# Antibody Fv substitutions against a DUF1858 domain-containing protein

Target, a DUF1858 domain-containing protein from Bacteria candidate phyla: MNKKVTLDMEVEDLVREFPQLISYLMDRDIICIRCGAPVWGSLRELLESKGMENPEKFVEEMNQFLEKNS

Starting Fv, numbered sequentially along each chain: VH: EVQLVESGGDLVKPGGSLKLSCAASGFTFSSYPMSWVRQTPDKRLEWVATIRNKSGRTYYPDTVKGRFTISRDNAKNTLYLQMSSLKSEDTAMYYCTRFPGPRVYEGNAFAYWGQGTSVTVSS VL: NIMMTQSPSSLAVSAGEKVTMNCKSSQSAPPFYNGKIYLAWYQQKPGQSPKLLIYWVSKRYSGVPDRFTGSGSGTDFTLTISSVQTEDLAVYYCHQNDGTGLQTFGGGTKLEIK

Here is the predicted structure of the unmutated complex.
């Protein structure tokens, strides 16, 4: 059973469980790691700080990416 | 008006334990991360713990990690610091603090401080 | 861990004079969310709890007089008081959050008024 990314997930856990998402986010100008350590906060907070209009859709697309690249 | 009131400071011997409390009012406590910051007798400020409101994830510097536990009771609007294996260098005034906003990106600075509660660790 | 060094450790000036104090980090705090560097300054008057003056390097917190100015980048940060008042007698602390949840304070600068 595959885990999915959720908006309430801590970025620390996201990076640990789905390291392939580090580059996915970086390609979209979203930095989730600095100096080898994950940034503090939830994925929701990270996306909100970037002014994202539809974070729910963004996460849906992230999960689709994980499904294709598992 | 935001108010933070610390209590539970005492004189304890090295190796002892103590639990501090912080009563919060004037804001939605369950929406904010909360922190403890201490001030040693030489007037240095040291961060000692932070707890997230949603995930409950906790953060500590190496100096207290494994000896101190931050916790919260959102129903009672109360923050706690359980201290164990106390050392003389833990002697300080302990402050309860809050960030400017509920999101980690809204400032990440200690905007509100209580009056502090004094802890002395001495033989 | 990041070390924060403040200088000078103390100074004394006359009311009306300009004061500059420095805070140096042992390594850069890269911008976190929305391009902000999480560097703050606090004032602690005798017998009181610390008060937030400046955050994000240069943004004054609510109610802080405009004589207090923060600046800097990289590892070097400055708090300036343009015309010191007698009520500014305090110890001033810098503080950095590295974006991963770690918090570090400088050792403080004590300001006295002659």
């Amino acid at each position: 059973m595959n885990k999915k990314v959720t908006l309430d997930m801590e970025v620390e856990d996201l990076v640990r469980e789905f390291p392939q998402l580090i580059s996915y986010l970086m390609d979209r100008d979203i930095i989730c790691i600095r100096c080898g350590a994950p940034v503090w906060g939830s994925l929701r907070e990270l996306l909100e700080s970037k002014g994202m209009e539809n974070p729910e859709k963004f996460v849906e697309e992230m999960n689709q990416f994980l499904e294709k690249n598992s | 008006e935001v108010q933070l009131v610390e209590s539970g400071g005492d004189l304890v011997k090295p190796g002892g334990s103590l639990k501090l409390s912080c009563a919060a009012s004037g804001f939605t406590f369950s929406s904010y991360p909360m922190s403890w910051v201490r001030q040693t007798p030489d007037k240095r400020l040291e961060w000692v713990a932070t707890i997230r409101n949603k995930s409950g994830r906790t953060y500590y510097p190496d100096t207290v990690k494994g000896r101190f536990t931050i916790s919260r009771d959102n129903a009672k609007n109360t923050l706690y610091l359980q201290m164990s294996s106390l050392k003389s260098e833990d002697t300080a005034m302990y402050y309860c603090t809050r960030f400017p906003g509920p999101r980690v990106y809204e400032g990440n600075a200690f905007a509100y401080w209580g009056q502090g509660t004094s802890v002395t660790v001495s033989s | 861990n990041i070390m924060m060094t403040q200088s000078p450790s103390s100074l004394a000036v006359s009311a009306g004079e300009k004061v500059t104090m420095n805070c140096k980090s042992s390594q850069s705090a890269p911008p976190f969310y929305n391009g902000k560097i999480y560097l703050a300054w606090y004032q602690q008057k005798p017998g009181q709890s610390p008060k937030l003056l400046i955050y994000w390097v240069s943004k004054r917190y609510s109610g802080v007089p405009d004589r207090f100015t923060g600046s800097g980048s990289g590892t070097d940060f400055t708090l300036t008081i343009s015309s010191v008042q007698t009520e500014d007698l305090a110890v001033y602390y810098c503080h950095q959050n590295d974006g991963t949840g770690l918090q570090t304070f400088g050792g403080g600068t004590k300001l006295e008024i002659k």

All structures and binding effects here are computed predictions, with no experimental measurement behind them.

## VH R52K

Predicted binding for VH R52K is far weaker than for the starting design, which remains the running best. In CDR-H2, VH R52 forms salt bridges with target E10 and E45 and lies against target W40. The lysine mutant yields no reliable pose. Lysine keeps the charge, so the site may need arginine's reach and flat guanidinium group.

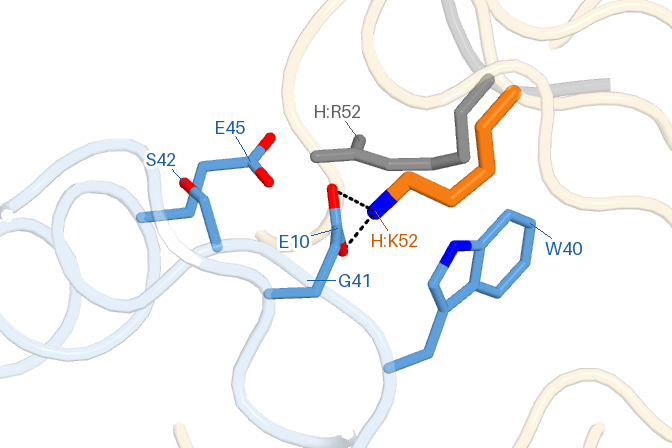
VH R52K near target E10, W40 and E45, with the old side chain gray, the new one orange and target residues blue. Here and below, any dashes link polar atoms that lie close in one sampled model; some don't hold up in repeat predictions, and the text doesn't count them.

## VH V104I + VH Y105W + VH N108R + VL T100S

Consider this mutant, which is predicted to bind far worse and is dropped. In CDR-H3, VH V104 and Y105 together cover target W40, G41, E45, E48 and S49, while VH N108 touches target W40. In CDR-L3, VL T100 meets target A37. Enlarging the CDR-H3 side chains could crowd the interface, but without a dependable pose no one substitution can be blamed.

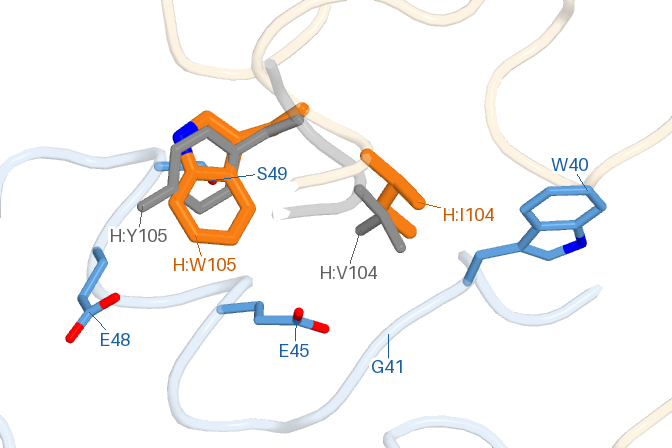
VH Y105W and VH V104I beside target W40, G41, E45, E48 and S49.

## VL G35D

Against the running best, VL G35D raises predicted affinity and is carried forward. Neither residue at this CDR-L1 position makes steady contact with the target, although VH R52 now also rests against target G41. An effect on loop shape or electrostatics is possible, but direct contacts do not explain the gain.

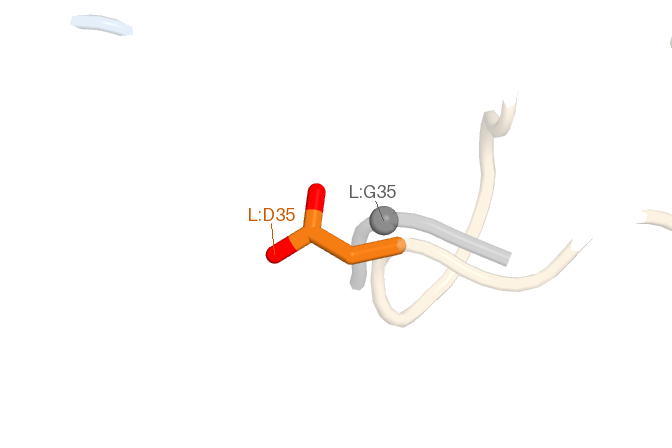
VL G35D, with no target residue close enough to draw.

## VH P33N

Modelled binding for VH P33N is stronger than for the running best, so it joins VL G35D. The CDR-H1 proline has no lasting target contact, and asparagine only grazes target W40. That seems too little to account for the result, and freeing the backbone from proline's ring may contribute.

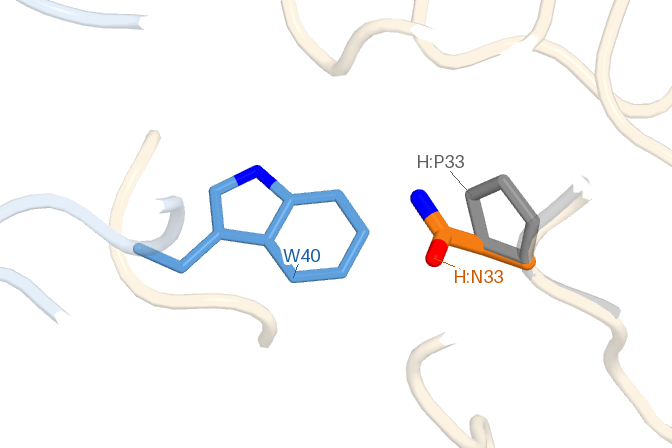
VH P33N next to target W40.

## VH R52V + VH V104I + VL N97T + VL T100G

Take this combination, which is expected to weaken binding greatly and is discarded. VH V52 is short and neutral, and loses the salt bridges to target E10 and E45. VH I104 keeps its backbone hydrogen bond to target E45 but packs only against target W40.

In CDR-L3, VL T97 gives up a faint touch on target W40, while VL G100 trades packing on target A37 for a backbone hydrogen bond to that tryptophan. Losing the arginine is a likely cause, though it is not isolated here.

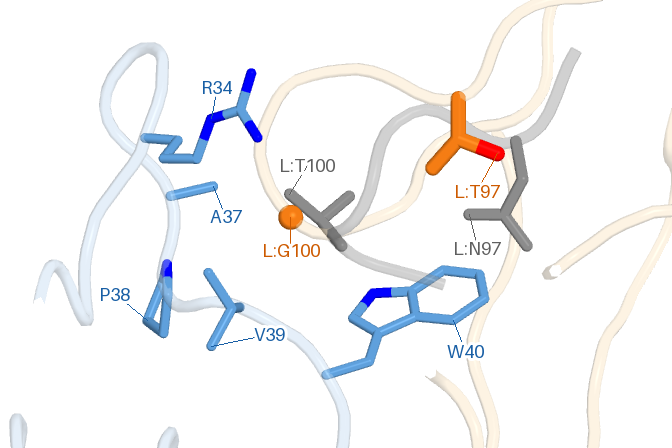
VL T100G and VL N97T by target R34, A37, P38, V39 and W40.

## VH R52M

Relative to the running best, VH R52M lowers predicted affinity sharply and is not kept. Methionine still lies against target W40 but cannot pair with target E10 or E45. VH Y59 also loses its contacts with target E12, and VH R57 its packing there. The arginine therefore seems to position its CDR-H2 neighbours as well.

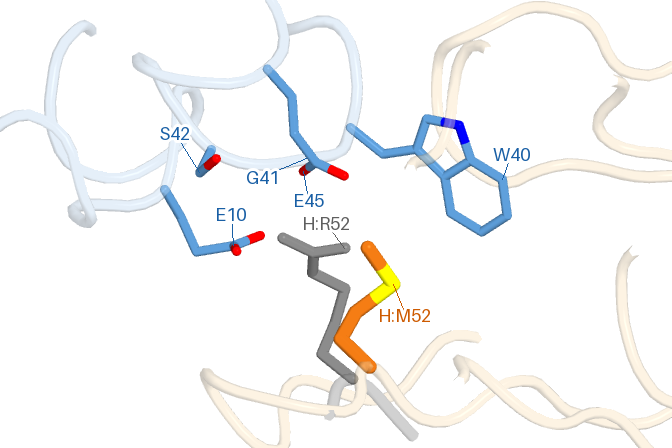
VH R52M among target E10, W40, G41 and E45.

## VL N34D

Computed binding for VL N34D is weaker than for the running best, which stands. The CDR-L1 asparagine only brushes target S49, whereas aspartate packs against it, and VL F32 shifts from target R34 to V39. The contacts give no clear reason for the loss, though a negative charge beside VL D35 may be unfavorable.

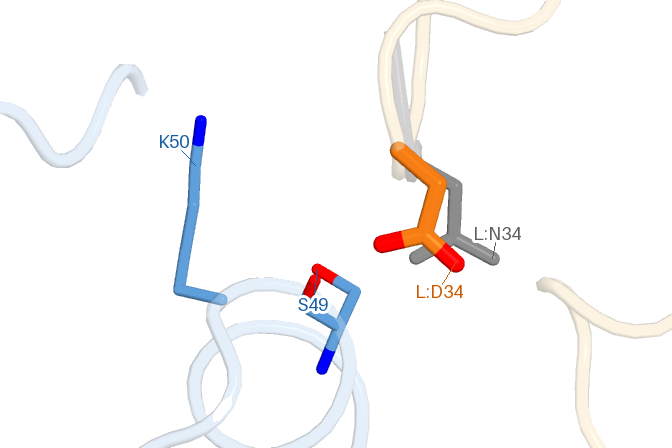
VL N34D near target S49 and K50.

## VL P31T

Now consider VL P31T, which leaves predicted binding about level and is not adopted. Threonine preserves proline's hydrogen bond to target R34, as it can when the bond comes from the backbone. Elsewhere in CDR-L1, VL D35 gains a salt bridge with target K50 and VL Y33 adds contacts with target V39 and S49, while VL F32 stops packing against target R34. These changes may offset each other.

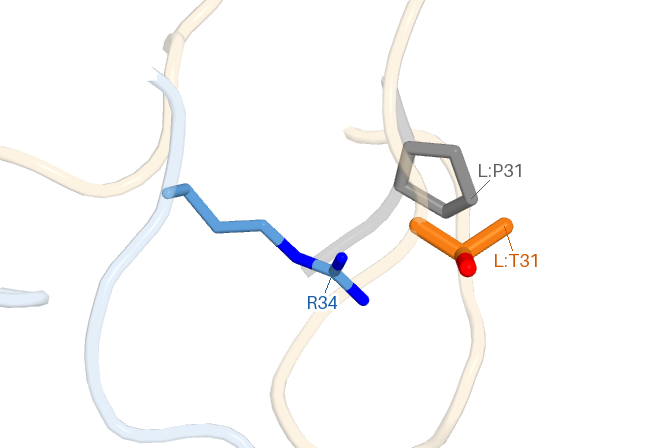
VL P31T beside target R34.

## VL A29P

With the running best as the baseline, VL A29P keeps predicted affinity about the same, so alanine stays. Neither residue at this CDR-L1 position engages the target steadily. VH N33 settles against target W40 without evident benefit. The loop appears to tolerate a more rigid backbone here.

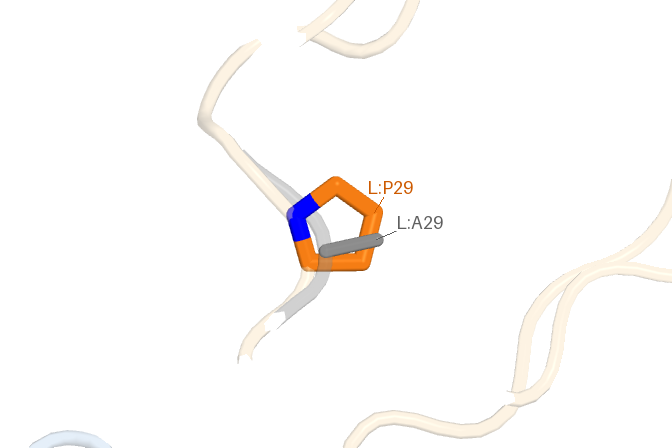
VL A29P, with no target residue within drawing range.

## VH R57K + VH F99W + VH Y105W + VL N34P

Predicted binding for this mutant falls far below the running best, and it is set aside. VH K57 retains the salt bridges to target E12 and D13, and VH W99 touches target W40 as phenylalanine does. VH W105, lacking tyrosine's hydroxyl, loses the hydrogen bond to target E48 and the packing on target S49. VL P34 no longer brushes that serine.

VH T50 and N108 also come away from target W40. The larger rings may distort the fit, but the individual effects cannot be separated.

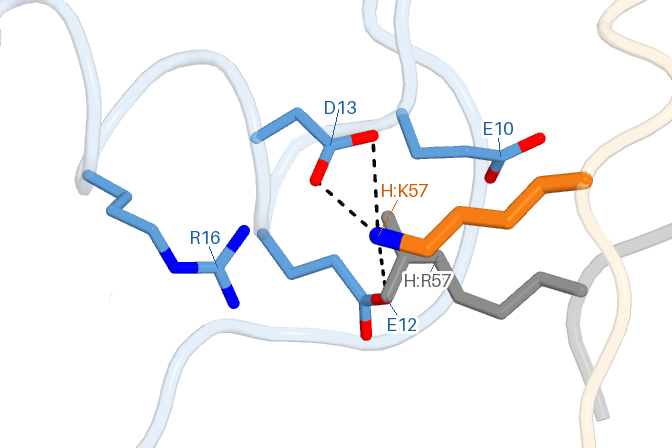
VH R57K facing target E10, E12, D13 and R16.

## VH R52Q

Consider VH R52Q, which is modelled as binding far worse and is rejected. Glutamine hydrogen-bonds to target E10 and packs against target W40, but the salt bridges disappear, and contacts with target E12 erode as they do with methionine. Since lysine, methionine and glutamine each fare badly alone, the site probably needs arginine's charge and shape together.

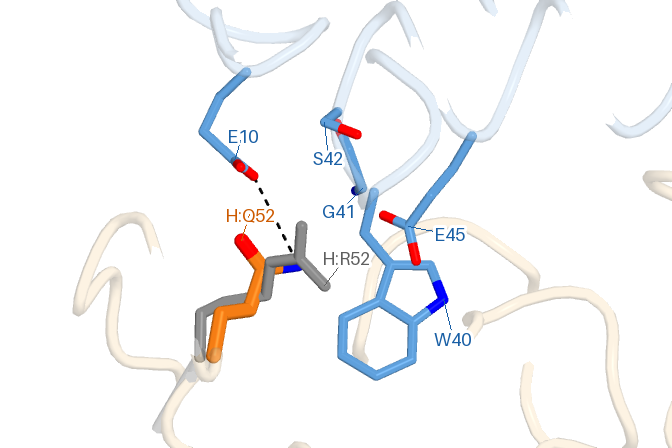
VH R52Q among target E10, W40, G41 and E45.

## VH Y59D

Compared with the running best, VH Y59D cuts predicted affinity heavily and is dropped. The CDR-H2 tyrosine hydrogen-bonds to target E12 and packs against both it and target W40. Aspartate offers only a hydrogen bond to the tryptophan, from which VH F99 and N108 also withdraw. Removing the ring and placing a negative charge near target E10 and E12 are both plausible costs.

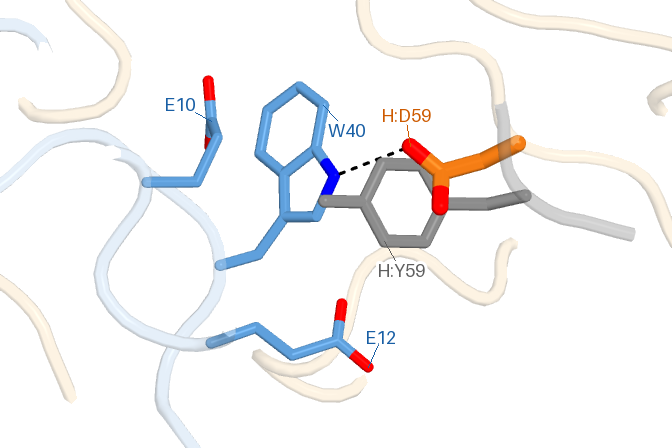
VH Y59D near target E10, E12 and W40.

## VH P100Y + VL A29P + VL Y33F + VL G99Y

Predicted binding for this mutant is stronger, and it becomes the running best with all its substitutions. In CDR-L3, VL Y99 keeps glycine's backbone hydrogen bond with target W40. Its new side chain covers target R34, A37 and V39 and hydrogen-bonds to the backbone of target R34.

VL F33 gives up tyrosine's hydrogen bond to the target W40 backbone but still packs against target W40, L46 and S49. VH position 100, in CDR-H3, and VL position 29 have no steady target contact before or after. The surface buried by VL Y99 is an attractive explanation, but that substitution is not tested alone.

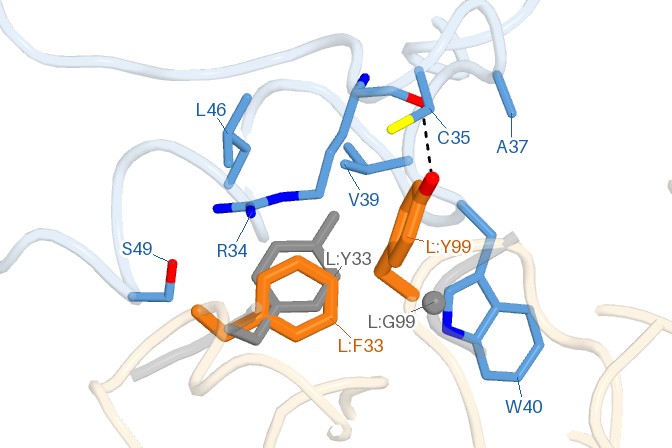
VL Y33F and VL G99Y against target R34, A37, V39, W40, L46 and S49.

## VH S55Q + VH R57M + VH Y59L + VL G101H

Take this set, which is predicted to worsen binding greatly and is not kept. In CDR-H2, VH S55 hydrogen-bonds to target E10, VH R57 pairs with target E12 and D13, and VH Y59 hydrogen-bonds to target E12. VL G101, in CDR-L3, only skims target W40. The mutant has no trustworthy pose. Methionine and leucine cannot supply the polar contacts they replace, which may explain the loss.

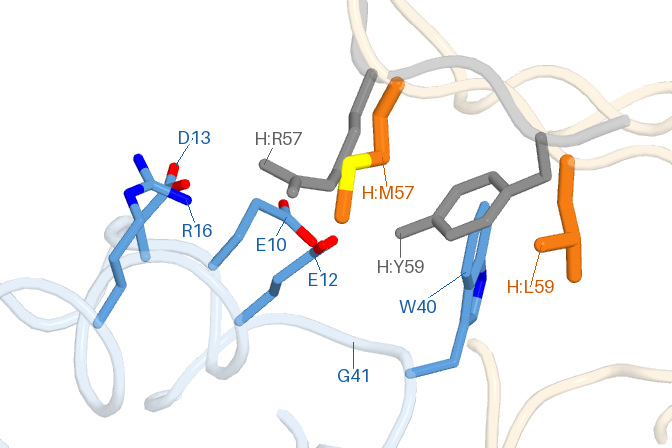
VH R57M and VH Y59L near target E10, E12, D13, R16 and W40.

## VH Y59W

Against the running best, VH Y59W lowers computed affinity by a wide margin and is discarded. Tryptophan packs against target E10 and W40 but loses target E12. VH R52 no longer packs on target W40 or G41, and VH S55 loses its hydrogen bond to target E10. Aromatic character alone seems insufficient, and tyrosine's size and hydroxyl probably both matter.

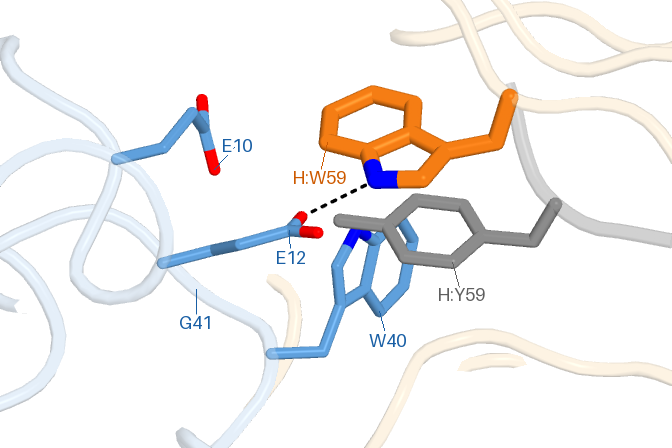
VH Y59W beside target E10, E12, W40 and G41.

## VH V104A + VL F32Y + VL F33Y + VL Y99G

Modelled binding for this mutant is weaker than for the running best, which is retained. VL Y33 regains its hydrogen bond to the target W40 backbone, but VL G99 forfeits the contacts with target R34, A37 and V39. VL Y32 also leaves target V39, and the smaller VH A104 stops packing against target G41 and E45. Lost packing plausibly outweighs the restored bond, although the substitutions are confounded.

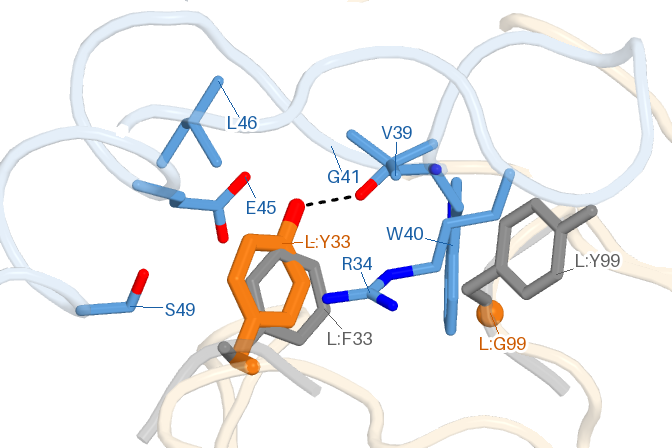
VL F33Y and VL Y99G near target R34, V39, W40, L46 and S49.

## VL T100L

Consider VL T100L, which is expected to bind far worse and is dropped. Threonine sits lightly against target E12, A37, P38 and W40. Leucine packs on target A37, but VL Y99 loses that residue, VL F33 loses target W40 and VH R52 loses target G41. The extra bulk may push better contacts apart. Serine and glycine appear only in poorly performing combinations, so smaller is not shown to help.

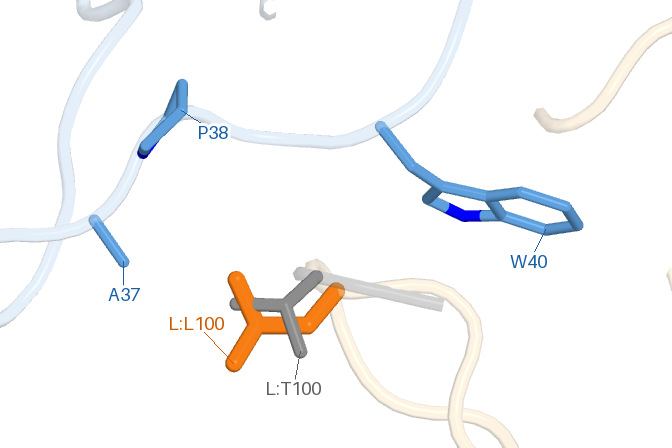
VL T100L next to target A37, P38 and W40.

## VH R103I + VL F32L + VL N97D + VL Y99K

Relative to the running best, this mutant has much lower predicted affinity and is rejected. It removes the CDR-H3 arginine that pairs with target E48, along with the VL F32 and Y99 rings that cover target V39. It also puts a charge at VL position 97, which grazes target W40. No credible pose emerges, so the blame cannot be divided.

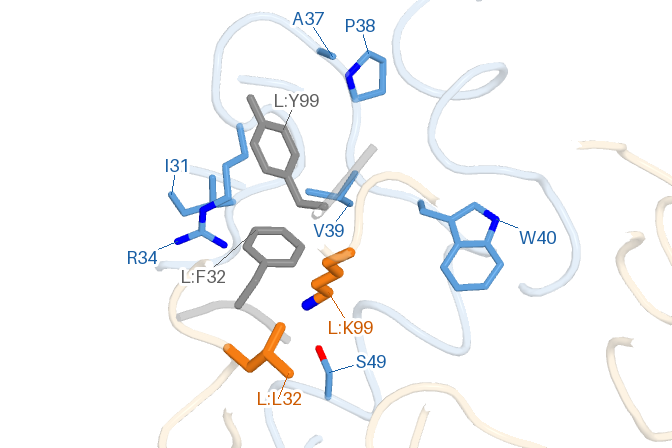
VL Y99K and VL F32L near target R34, A37, V39 and W40.

## The overall best design

The best design carries VH P33N + VH P100Y + VL A29P + VL Y33F + VL G35D + VL G99Y. It has a confidently modelled interface and is predicted to bind far better than the starting Fv.

Final sequence: VH: EVQLVESGGDLVKPGGSLKLSCAASGFTFSSYNMSWVRQTPDKRLEWVATIRNKSGRTYYPDTVKGRFTISRDNAKNTLYLQMSSLKSEDTAMYYCTRFYGPRVYEGNAFAYWGQGTSVTVSS VL: NIMMTQSPSSLAVSAGEKVTMNCKSSQSPPPFFNDKIYLAWYQQKPGQSPKLLIYWVSKRYSGVPDRFTGSGSGTDFTLTISSVQTEDLAVYYCHQNDYTGLQTFGGGTKLEIK

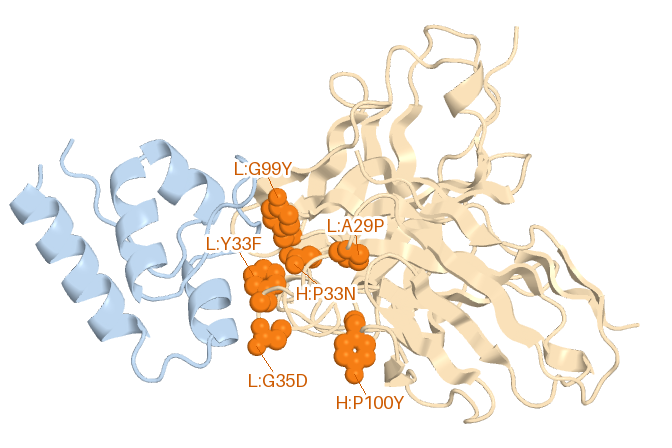
The final complex, with the target pale blue, the binder pale orange and side chains that differ from the start as orange spheres.

## What this target wants from a binder

The predictions favor enclosing target W40 with VH T50, R52, Y59 and V104 and VL F33, while VL Y99 hydrogen-bonds to it through the backbone.

For the surrounding acidic residues, they favor positive charges and hydrogen-bond donors. The clearest preferences are arginine at VH 52, spanning target E10 and E45, and tyrosine at VH 59, reaching target E12. With less direct evidence, they support keeping VH S55 for target E10, VH R57 for target E12 and D13, and VH R103 and Y105 for target E48. VH K54 also pairs with target D8 in the final model.

Aromatic rings at VL 32 and 99 appear to suit the target's R34, A37 and V39 patch, although that evidence comes from combined substitutions. At the margins, VH N33 and VL D35 each help predicted binding despite little direct contact.

The predictions argue against replacing VH R52 or Y59, even with similar residues, and against leucine at VL 100 or aspartate at VL 34.